Nanobody substitutions against macrophage migration inhibitory factor

The starting design was a nanobody that sat across helices and neighbouring loops of macrophage migration inhibitory factor from Neoheterodontei, using all three CDRs and a little framework. Nothing was measured in the lab: the structures were predicted, and each effect was judged from how a model rated the interface.

Target sequence: MMPRFAIVMRTNIEKLDDKTTFLKNTSQYLSKRLETEEKSLSLELQTGVCIMRGGSMDKAFNIDIHHNTDSVDKVTKVQIAEDIATFINKELNINIDKTLVLFFDTRKCS

Starting nanobody: QVQLQESGGGLVQAGGSLRLSCAASGNTKNIYSMGWYRQAPGKEREFVAAISIIGRTYYADSVKGRFTISRDNAKNTVYLQMNSLKPEDTAVYYCASLLRRYWGQGTQVTVSS

Backbone model:
């Protein structure tokens, strides 16, 4: 079964206390945010990645959202990105301006 | 799953005000952001306003300063206060979830000159 959303997350945090709990929380959160079921999500988390943002090695979080829907558009991208940055701030204490959310329409990448 | 129900539409004179409501029922845990779209006859449906779960608001340029979106989490209800109405605001107003998976049936707003 192909996922409706494939989510790749990267952070320069070396070690999370409980990656499984973070993934479970993120899966539940994203299924609601993206208006889909958890079974339609694929999540990948990479920790200990070297990330420099704006010349800084401060804690940072990158999230790539691969999707195939017209409902992800100019207006909704802003709303989704702001909500995700707030969620990551709550879960990982990463400043909101250090969370990068990118959207990739898989129908346009082929 | 989730049902959205609009109310509060009607006929109003230009310069007047209306307040629309959008009540969510069913499995509301799948609804975090809601917003308003409108469609006038012969035109494409357009974004009007949205409010996120944390209370951030977003407006189309054509309604900024005249419309205010708000929510009551206890009632799972989102409101659109429409002030200084113009004839060009005449449309069917639809409530929708963020990614537009869920839509209401629409409520007519008619602004007479």
């Amino acid at each position: 079964m192909m996922p409706r959303f494939a989510i790749v997350m990267r952070t320069n945090i070396e070690k999370l206390d409980d990656k499984t709990t973070f993934l479970k929380n993120t899966s539940q959160y994203l299924s609601k945010r993206l208006e889909t079921e958890e079974k339609s999500l694929s999540l990948e988390l990479q920790t200990g990645v070297c990330i420099m943002r704006g010349g800084s090695m401060d804690k940072a979080f990158n999230i790539d959202i691969h999707h195939n829907t017209d409902s992800v558009d100019k207006v909704t991208k802003v709303q989704i990105a702001e909500d995700i940055a707030t969620f990551i701030n709550k879960e990982l204490n990463i400043n909101i301006d250090k969370t990068l959310v990118l959207f990739f329409d898989t129908r346009k990448c082929s | 799953q989730v049902q959205l129900q609009e109310s509060g539409g009607g006929l109003v004179q230009a310069g007047g005000s209306l307040r629309l409501s959008c009540a969510a029922s069913g499995n509301t845990k799948n609804i975090y952001s809601m917003g308003w779209y409108r469609q006038a006859p012969g035109k494409e449906r357009e974004f009007v306003a949205a409010i996120s779960i944390i209370g951030r608001t977003y407006y189309a340029d054509s309604v900024k300063g005249r419309f205010t979106i708000s929510r009551d989490n206890a009632k799972n209800t989102v409101y659109l206060q429409m002030n200084s109405l113009k004839p060009e605001d005449t449309a069917v107003y639809y409530c929708a979830s963020l990614l537009r998976r869920y839509w209401g049936q629409g409520t007519q707003v008619t602004v007479s000159s």

With each chain numbered sequentially, CDR1 lay against target K32 and R33, and CDR2 met the target helix carrying Q79, E82 and T86. CDR3 hydrogen-bonded to target E35 and reached the target loop holding S71 and D73, while the binder's framework F47 touched target V75. Each design below made one substitution in the reference, meaning the best binder up to that point.

L99I in CDR3 made predicted affinity much lower. The leucine had nestled among target L34, E35, S71 and T76, with backbone hydrogen bonds to E35 and S71. The variant could not be placed reliably, suggesting that shape mattered here as well as hydrophobicity.

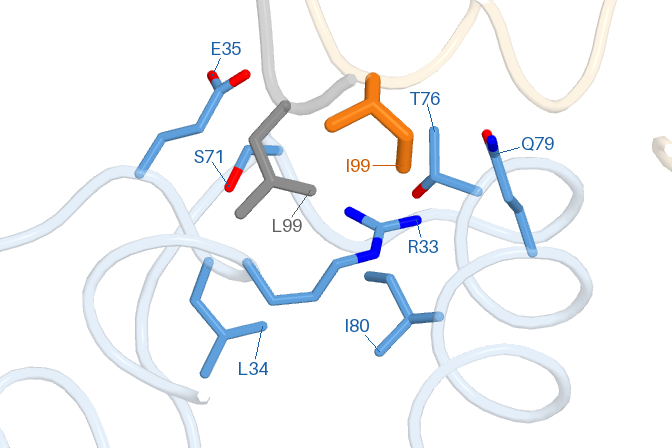
L99I, with the old side chain gray, the new one orange and target residues, including L34, E35, S71 and T76, blue. Throughout, dashed lines are the polar contacts of just the one model drawn; the text counts only contacts that most of the models share.

With L98N, computed binding went down. The leucine had rested against target R33, T76 and Q79, its backbone bonded to E35. The new binding mode was uncertain, but a polar amide may have suited this spot less than a hydrocarbon.

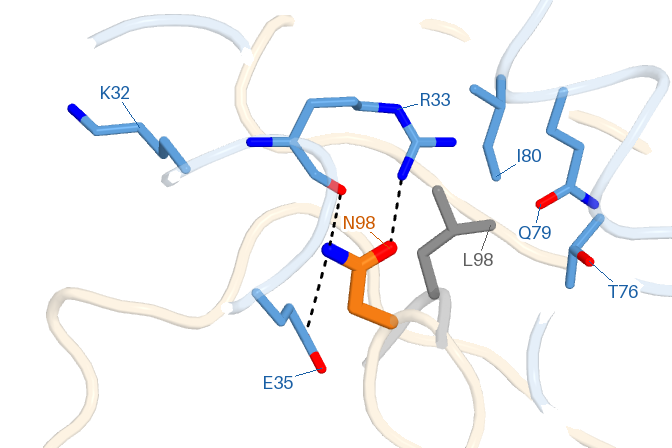
L98N near target R33, E35, T76 and Q79.

Y58R in CDR2 lowered predicted affinity. The tyrosine had lain along target Q79 and E82 and hydrogen-bonded to the latter. Arginine could in principle pair with that glutamate, yet no dependable complex emerged, so charge apparently did not replace the ring.

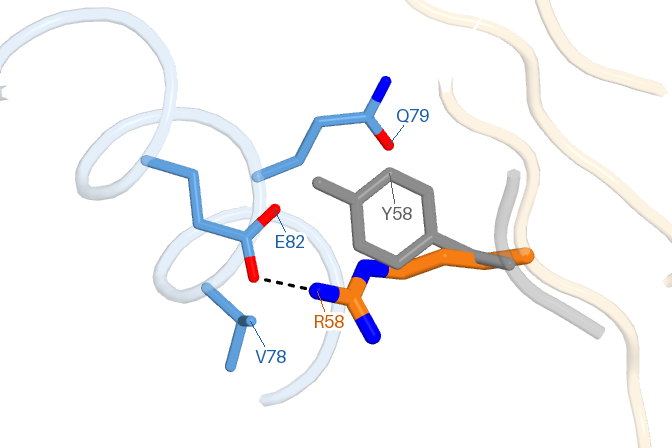
Y58R with target V78, Q79 and E82.

Computed binding fell sharply with S97K in CDR3. The serine had hydrogen-bonded to target E35, whereas the lysine design had no clear placement. Despite its complementary charge, lysine was probably too long for the space.

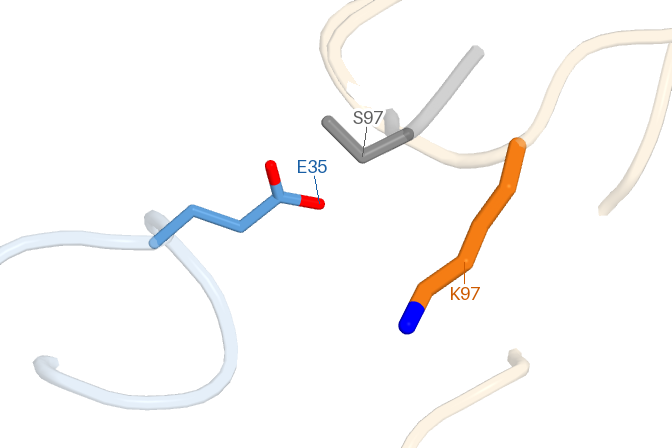
S97K beside target E35.

Y102L, also in CDR3, gave a much lower predicted affinity. The tyrosine had only grazed target E35, and the variant's position was unresolved. So slight a contact did not explain the loss.

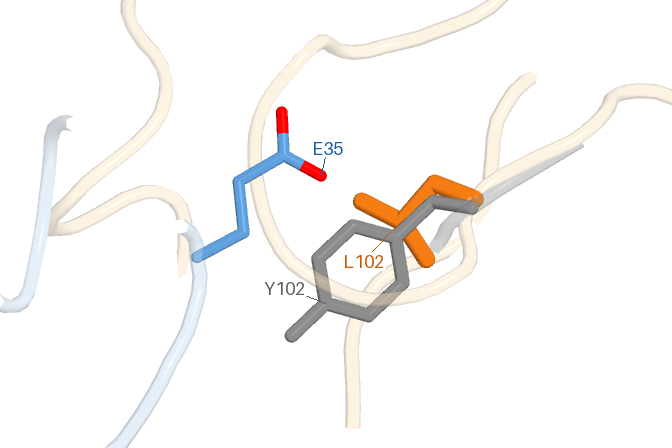
Y102L laid onto the earlier design's pose, beside target E35.

For Y58W, computed binding went down. Tyrosine's packing against target Q79 and E82 gave way to an uncertain arrangement. Tryptophan is aromatic too, but its bulk or its lack of a hydroxyl may have counted against it.

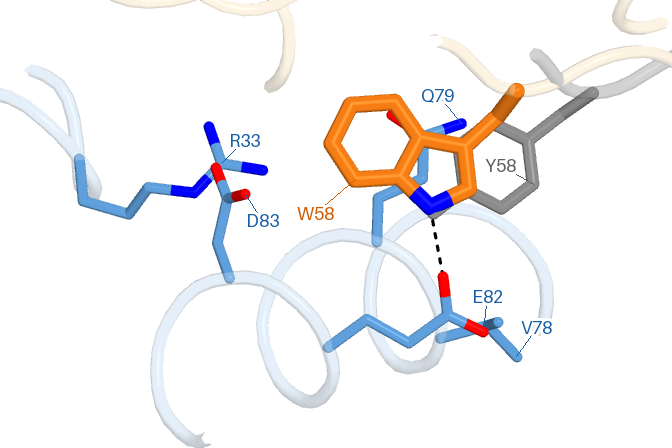
Y58W near target Q79, E82 and D83.

Y32W in CDR1 raised predicted affinity and became the reference. The tyrosine had touched target K32 and R33, while the tryptophan met Y29 and K32, its broader ring plausibly covering this helix better. Elsewhere, binder R101 gained contact with target M2 and lost its hydrogen bond to the target E35 backbone.

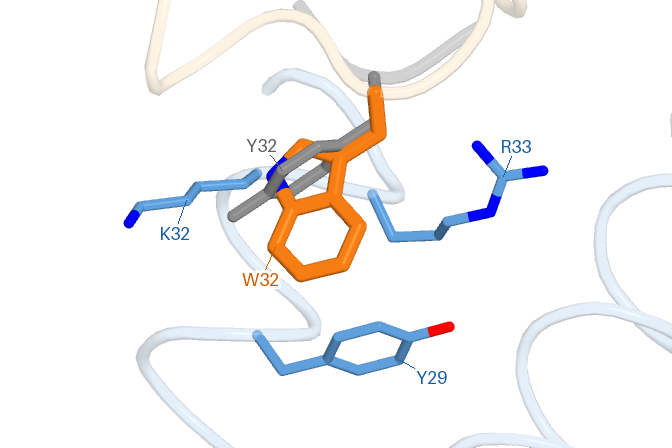
Y32W with target Y29, K32 and R33.

Predicted affinity was lower with S97N. Asparagine kept the hydrogen bond to target E35 and also pressed against it, but binder L99 came away from target L34 and T76, and binder R100 from target S71. Together with the lysine result, this suggested little room beyond serine.

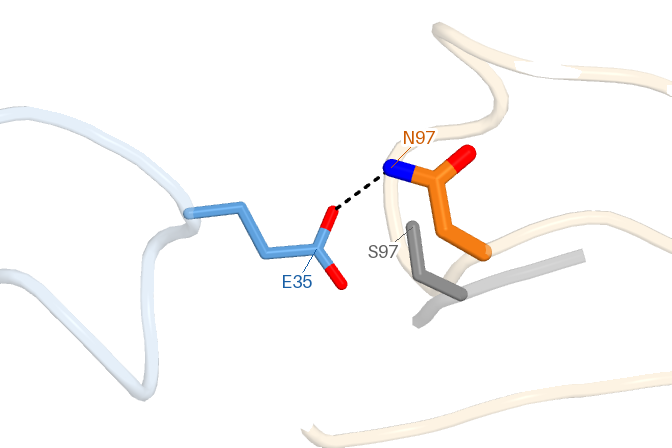
S97N beside target E35.

L99T sent computed binding far down. Leucine's fit among target L34, E35, S71 and T76 was replaced by no trustworthy arrangement. Threonine, like isoleucine, branches close to the backbone, and perhaps neither could reproduce leucine's shape.

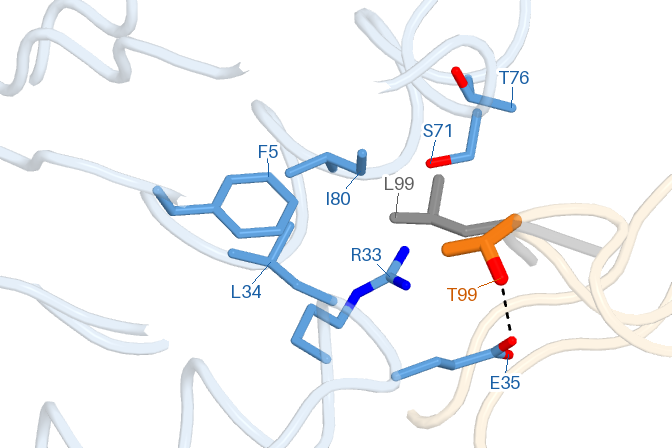
L99T among target L34, E35, S71, T76 and I80.

With R56N in CDR2, computed binding went up, and the substitution was carried forward. In the reference, arginine had contacted target E82 and its backbone, formed a salt bridge with D83 and hydrogen-bonded to T86. Asparagine hydrogen-bonded to D83 and T86. Binder S52 gained a hydrogen bond to target D83, and binder I53 settled against target Y29 and K32, so the shorter side chain may have let CDR2 sit closer. That apparently outweighed the contacts lost from binder W32, S33 and F47 to target Y29, R33 and V75, respectively.

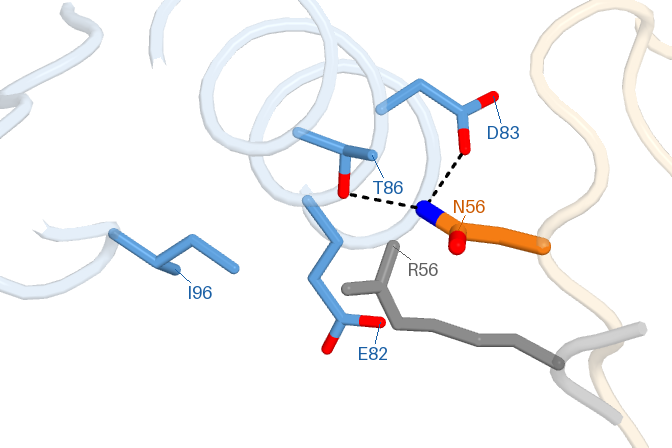
R56N near target E82, D83 and T86.

N30K in CDR1 left predicted affinity lower. The asparagine had made no lasting contact, and the lysine merely brushed target K32 and T36. Repulsion from K32 was possible, but the contacts gave no clear cause.

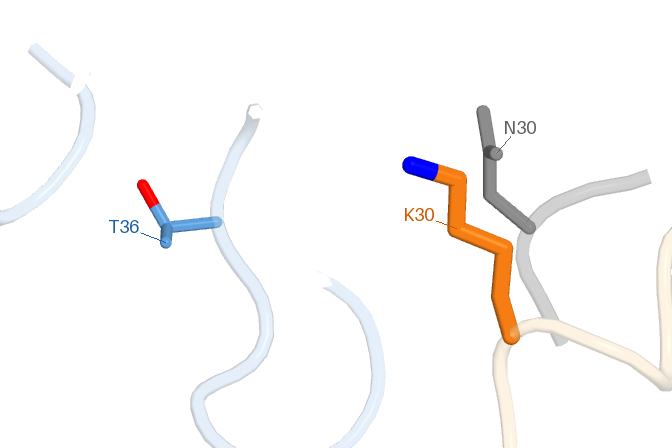
N30K beside target T36.

S52D in CDR2 brought a steep drop in computed binding. The serine had hydrogen-bonded to target D83, and the variant could not be positioned with confidence. Aspartate would probably have set one negative charge against another.

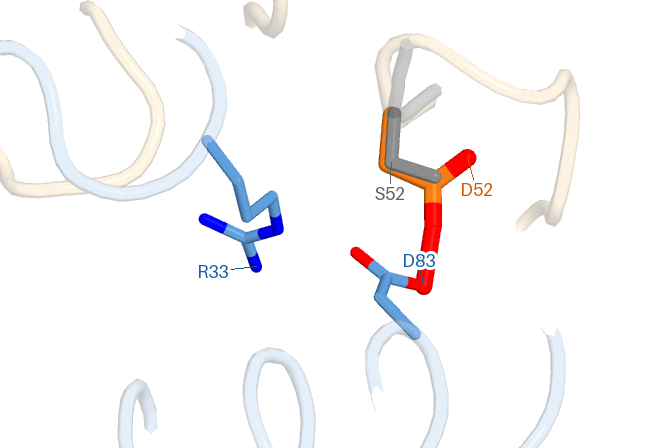
S52D with target R33 and D83.

Predicted affinity was higher with L98V, which became the new reference. By then the leucine's only steady contact was a backbone hydrogen bond to target E35, and valine kept it. Binder F47 regained target V75, and binder I54 reached target K90. A smaller side chain that stayed nonpolar, unlike the earlier asparagine, may have eased the overall fit.

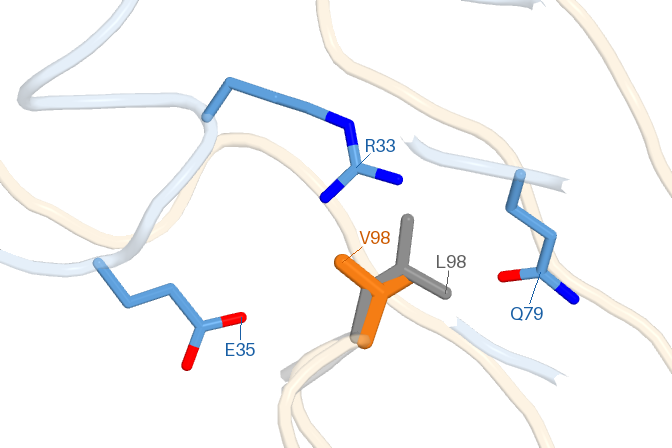
L98V with target R33, E35 and Q79.

R100G in CDR3 cut computed binding heavily. It removed the side chain that had formed a salt bridge with target D73, and no convincing complex remained. Both the missing charge and glycine's flexibility could have contributed.

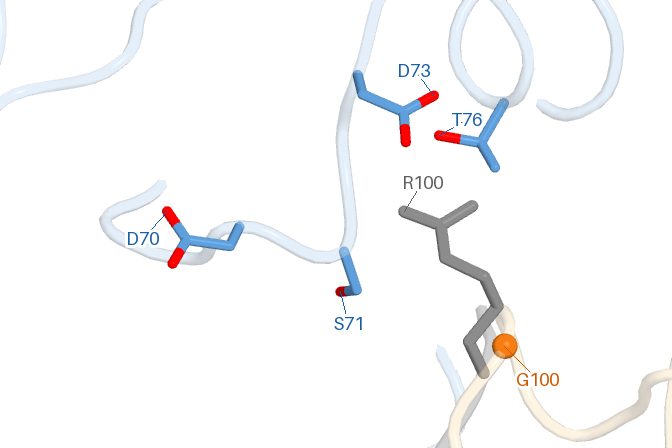
R100G near target D70, S71, D73 and T76.

After S33G in CDR1, predicted affinity was lower. Serine had only skimmed target R33 and E35, and glycine made no persistent contact, although binder L99 picked up target I80. The contacts left the decline unexplained.

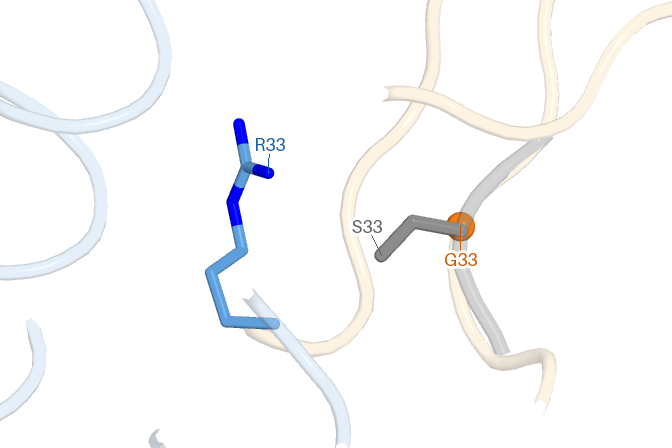
S33G beside target R33.

For I54T in CDR2, predicted affinity was far lower. Isoleucine had filled a patch formed by target Y29, D83, T86, F87 and K90, of which threonine kept only T86. The lost nonpolar contact was the likely cause, and a backbone hydrogen bond gained from binder R101 to target E35 did not make up for it.

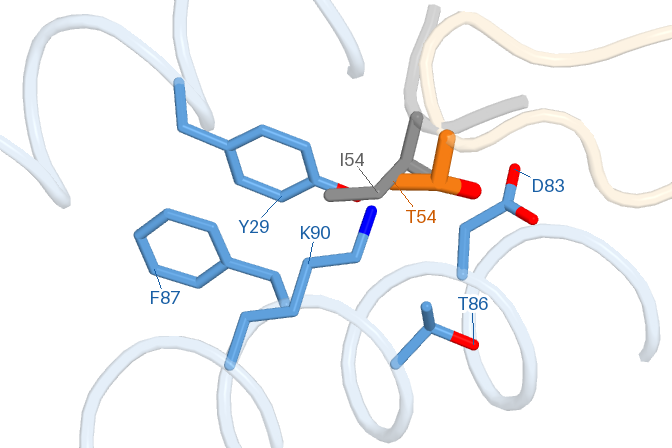
I54T among target Y29, D83, T86, F87 and K90.

Computed binding went down a long way with W32F. Tryptophan had leaned on target K32, whereas phenylalanine held no steady contact, though binder R100 added a hydrogen bond to the target D70 backbone. Smaller than both tryptophan and tyrosine, phenylalanine may have lacked the reach.

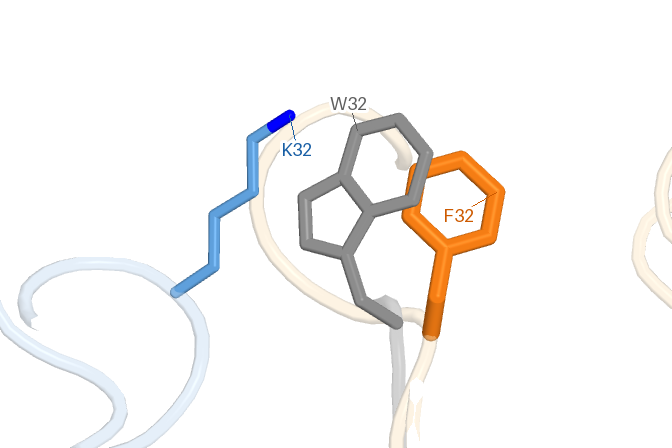
W32F beside target K32.

Y58R, repeated on the updated reference, made predicted affinity much lower. Here the tyrosine had lain against target Q79, E82 and D83, hydrogen-bonding to D83 and the Q79 backbone. Arginine again gave no reliable placement, which supported a role for the ring and its hydroxyl.

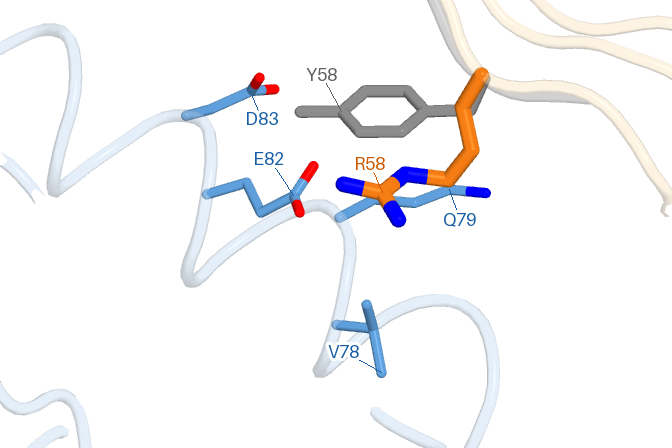
Y58R laid onto the earlier design's pose, near target Q79, E82 and D83.

I54M produced a large fall in computed binding. Methionine kept isoleucine's contacts with target Y29, D83, T86 and F87 but missed K90. Binder W32, F47 and Y58 also lost their packing against target K32, V75 and D83, respectively, suggesting that the longer, flexible chain shifted the wider interface.

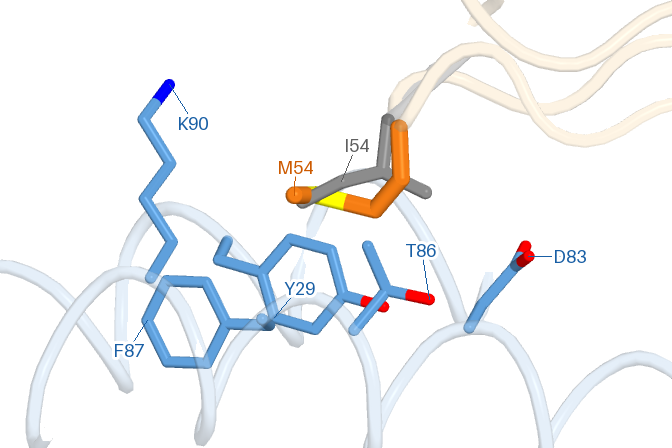
I54M among target Y29, D83, T86, F87 and K90.

The best design overall carried Y32W, R56N and L98V. Its predicted affinity was much higher than that of the starting design, and its interface was modelled with confidence.

Final nanobody: QVQLQESGGGLVQAGGSLRLSCAASGNTKNIWSMGWYRQAPGKEREFVAAISIIGNTYYADSVKGRFTISRDNAKNTVYLQMNSLKPEDTAVYYCASVLRRYWGQGTQVTVSS

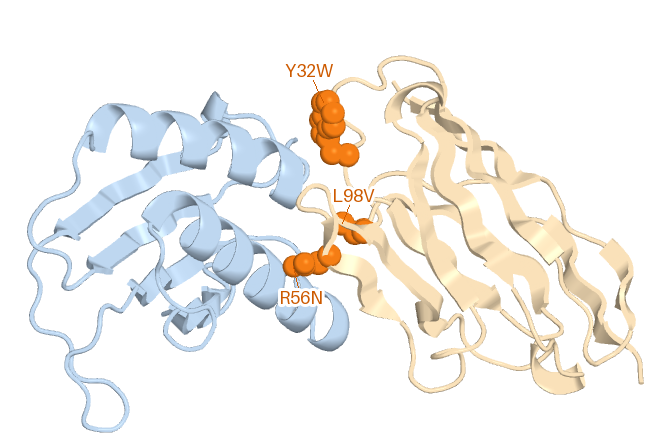
The whole final complex, with the target pale blue, the binder pale orange and the side chains changed from the start as orange spheres.

On the target's helices, the predictions favored closely fitted nonpolar groups beside neutral hydrogen-bonding ones. Binder I54 needed a branched hydrocarbon for the patch around target Y29 and F87, and tryptophan was the best ring tried at binder position 32, against target K32. Binder S52, N56 and Y58 all served target D83 with uncharged polar groups.

In CDR3, the predictions favored a small S97 and the backbone of V98 and L99 to hold target E35, with a compact nonpolar side chain at 98, leucine's particular shape at 99, and R100 to pair with target D73. They argued against larger residues at 97, branching near the backbone at 99, an acid at 52, threonine or methionine at 54, glycine at 33 or 100, and the N30K and Y102L substitutions. A nearby target acid was not enough reason to add positive charge, since lysine at 97 and arginine at 58 both lowered predicted affinity.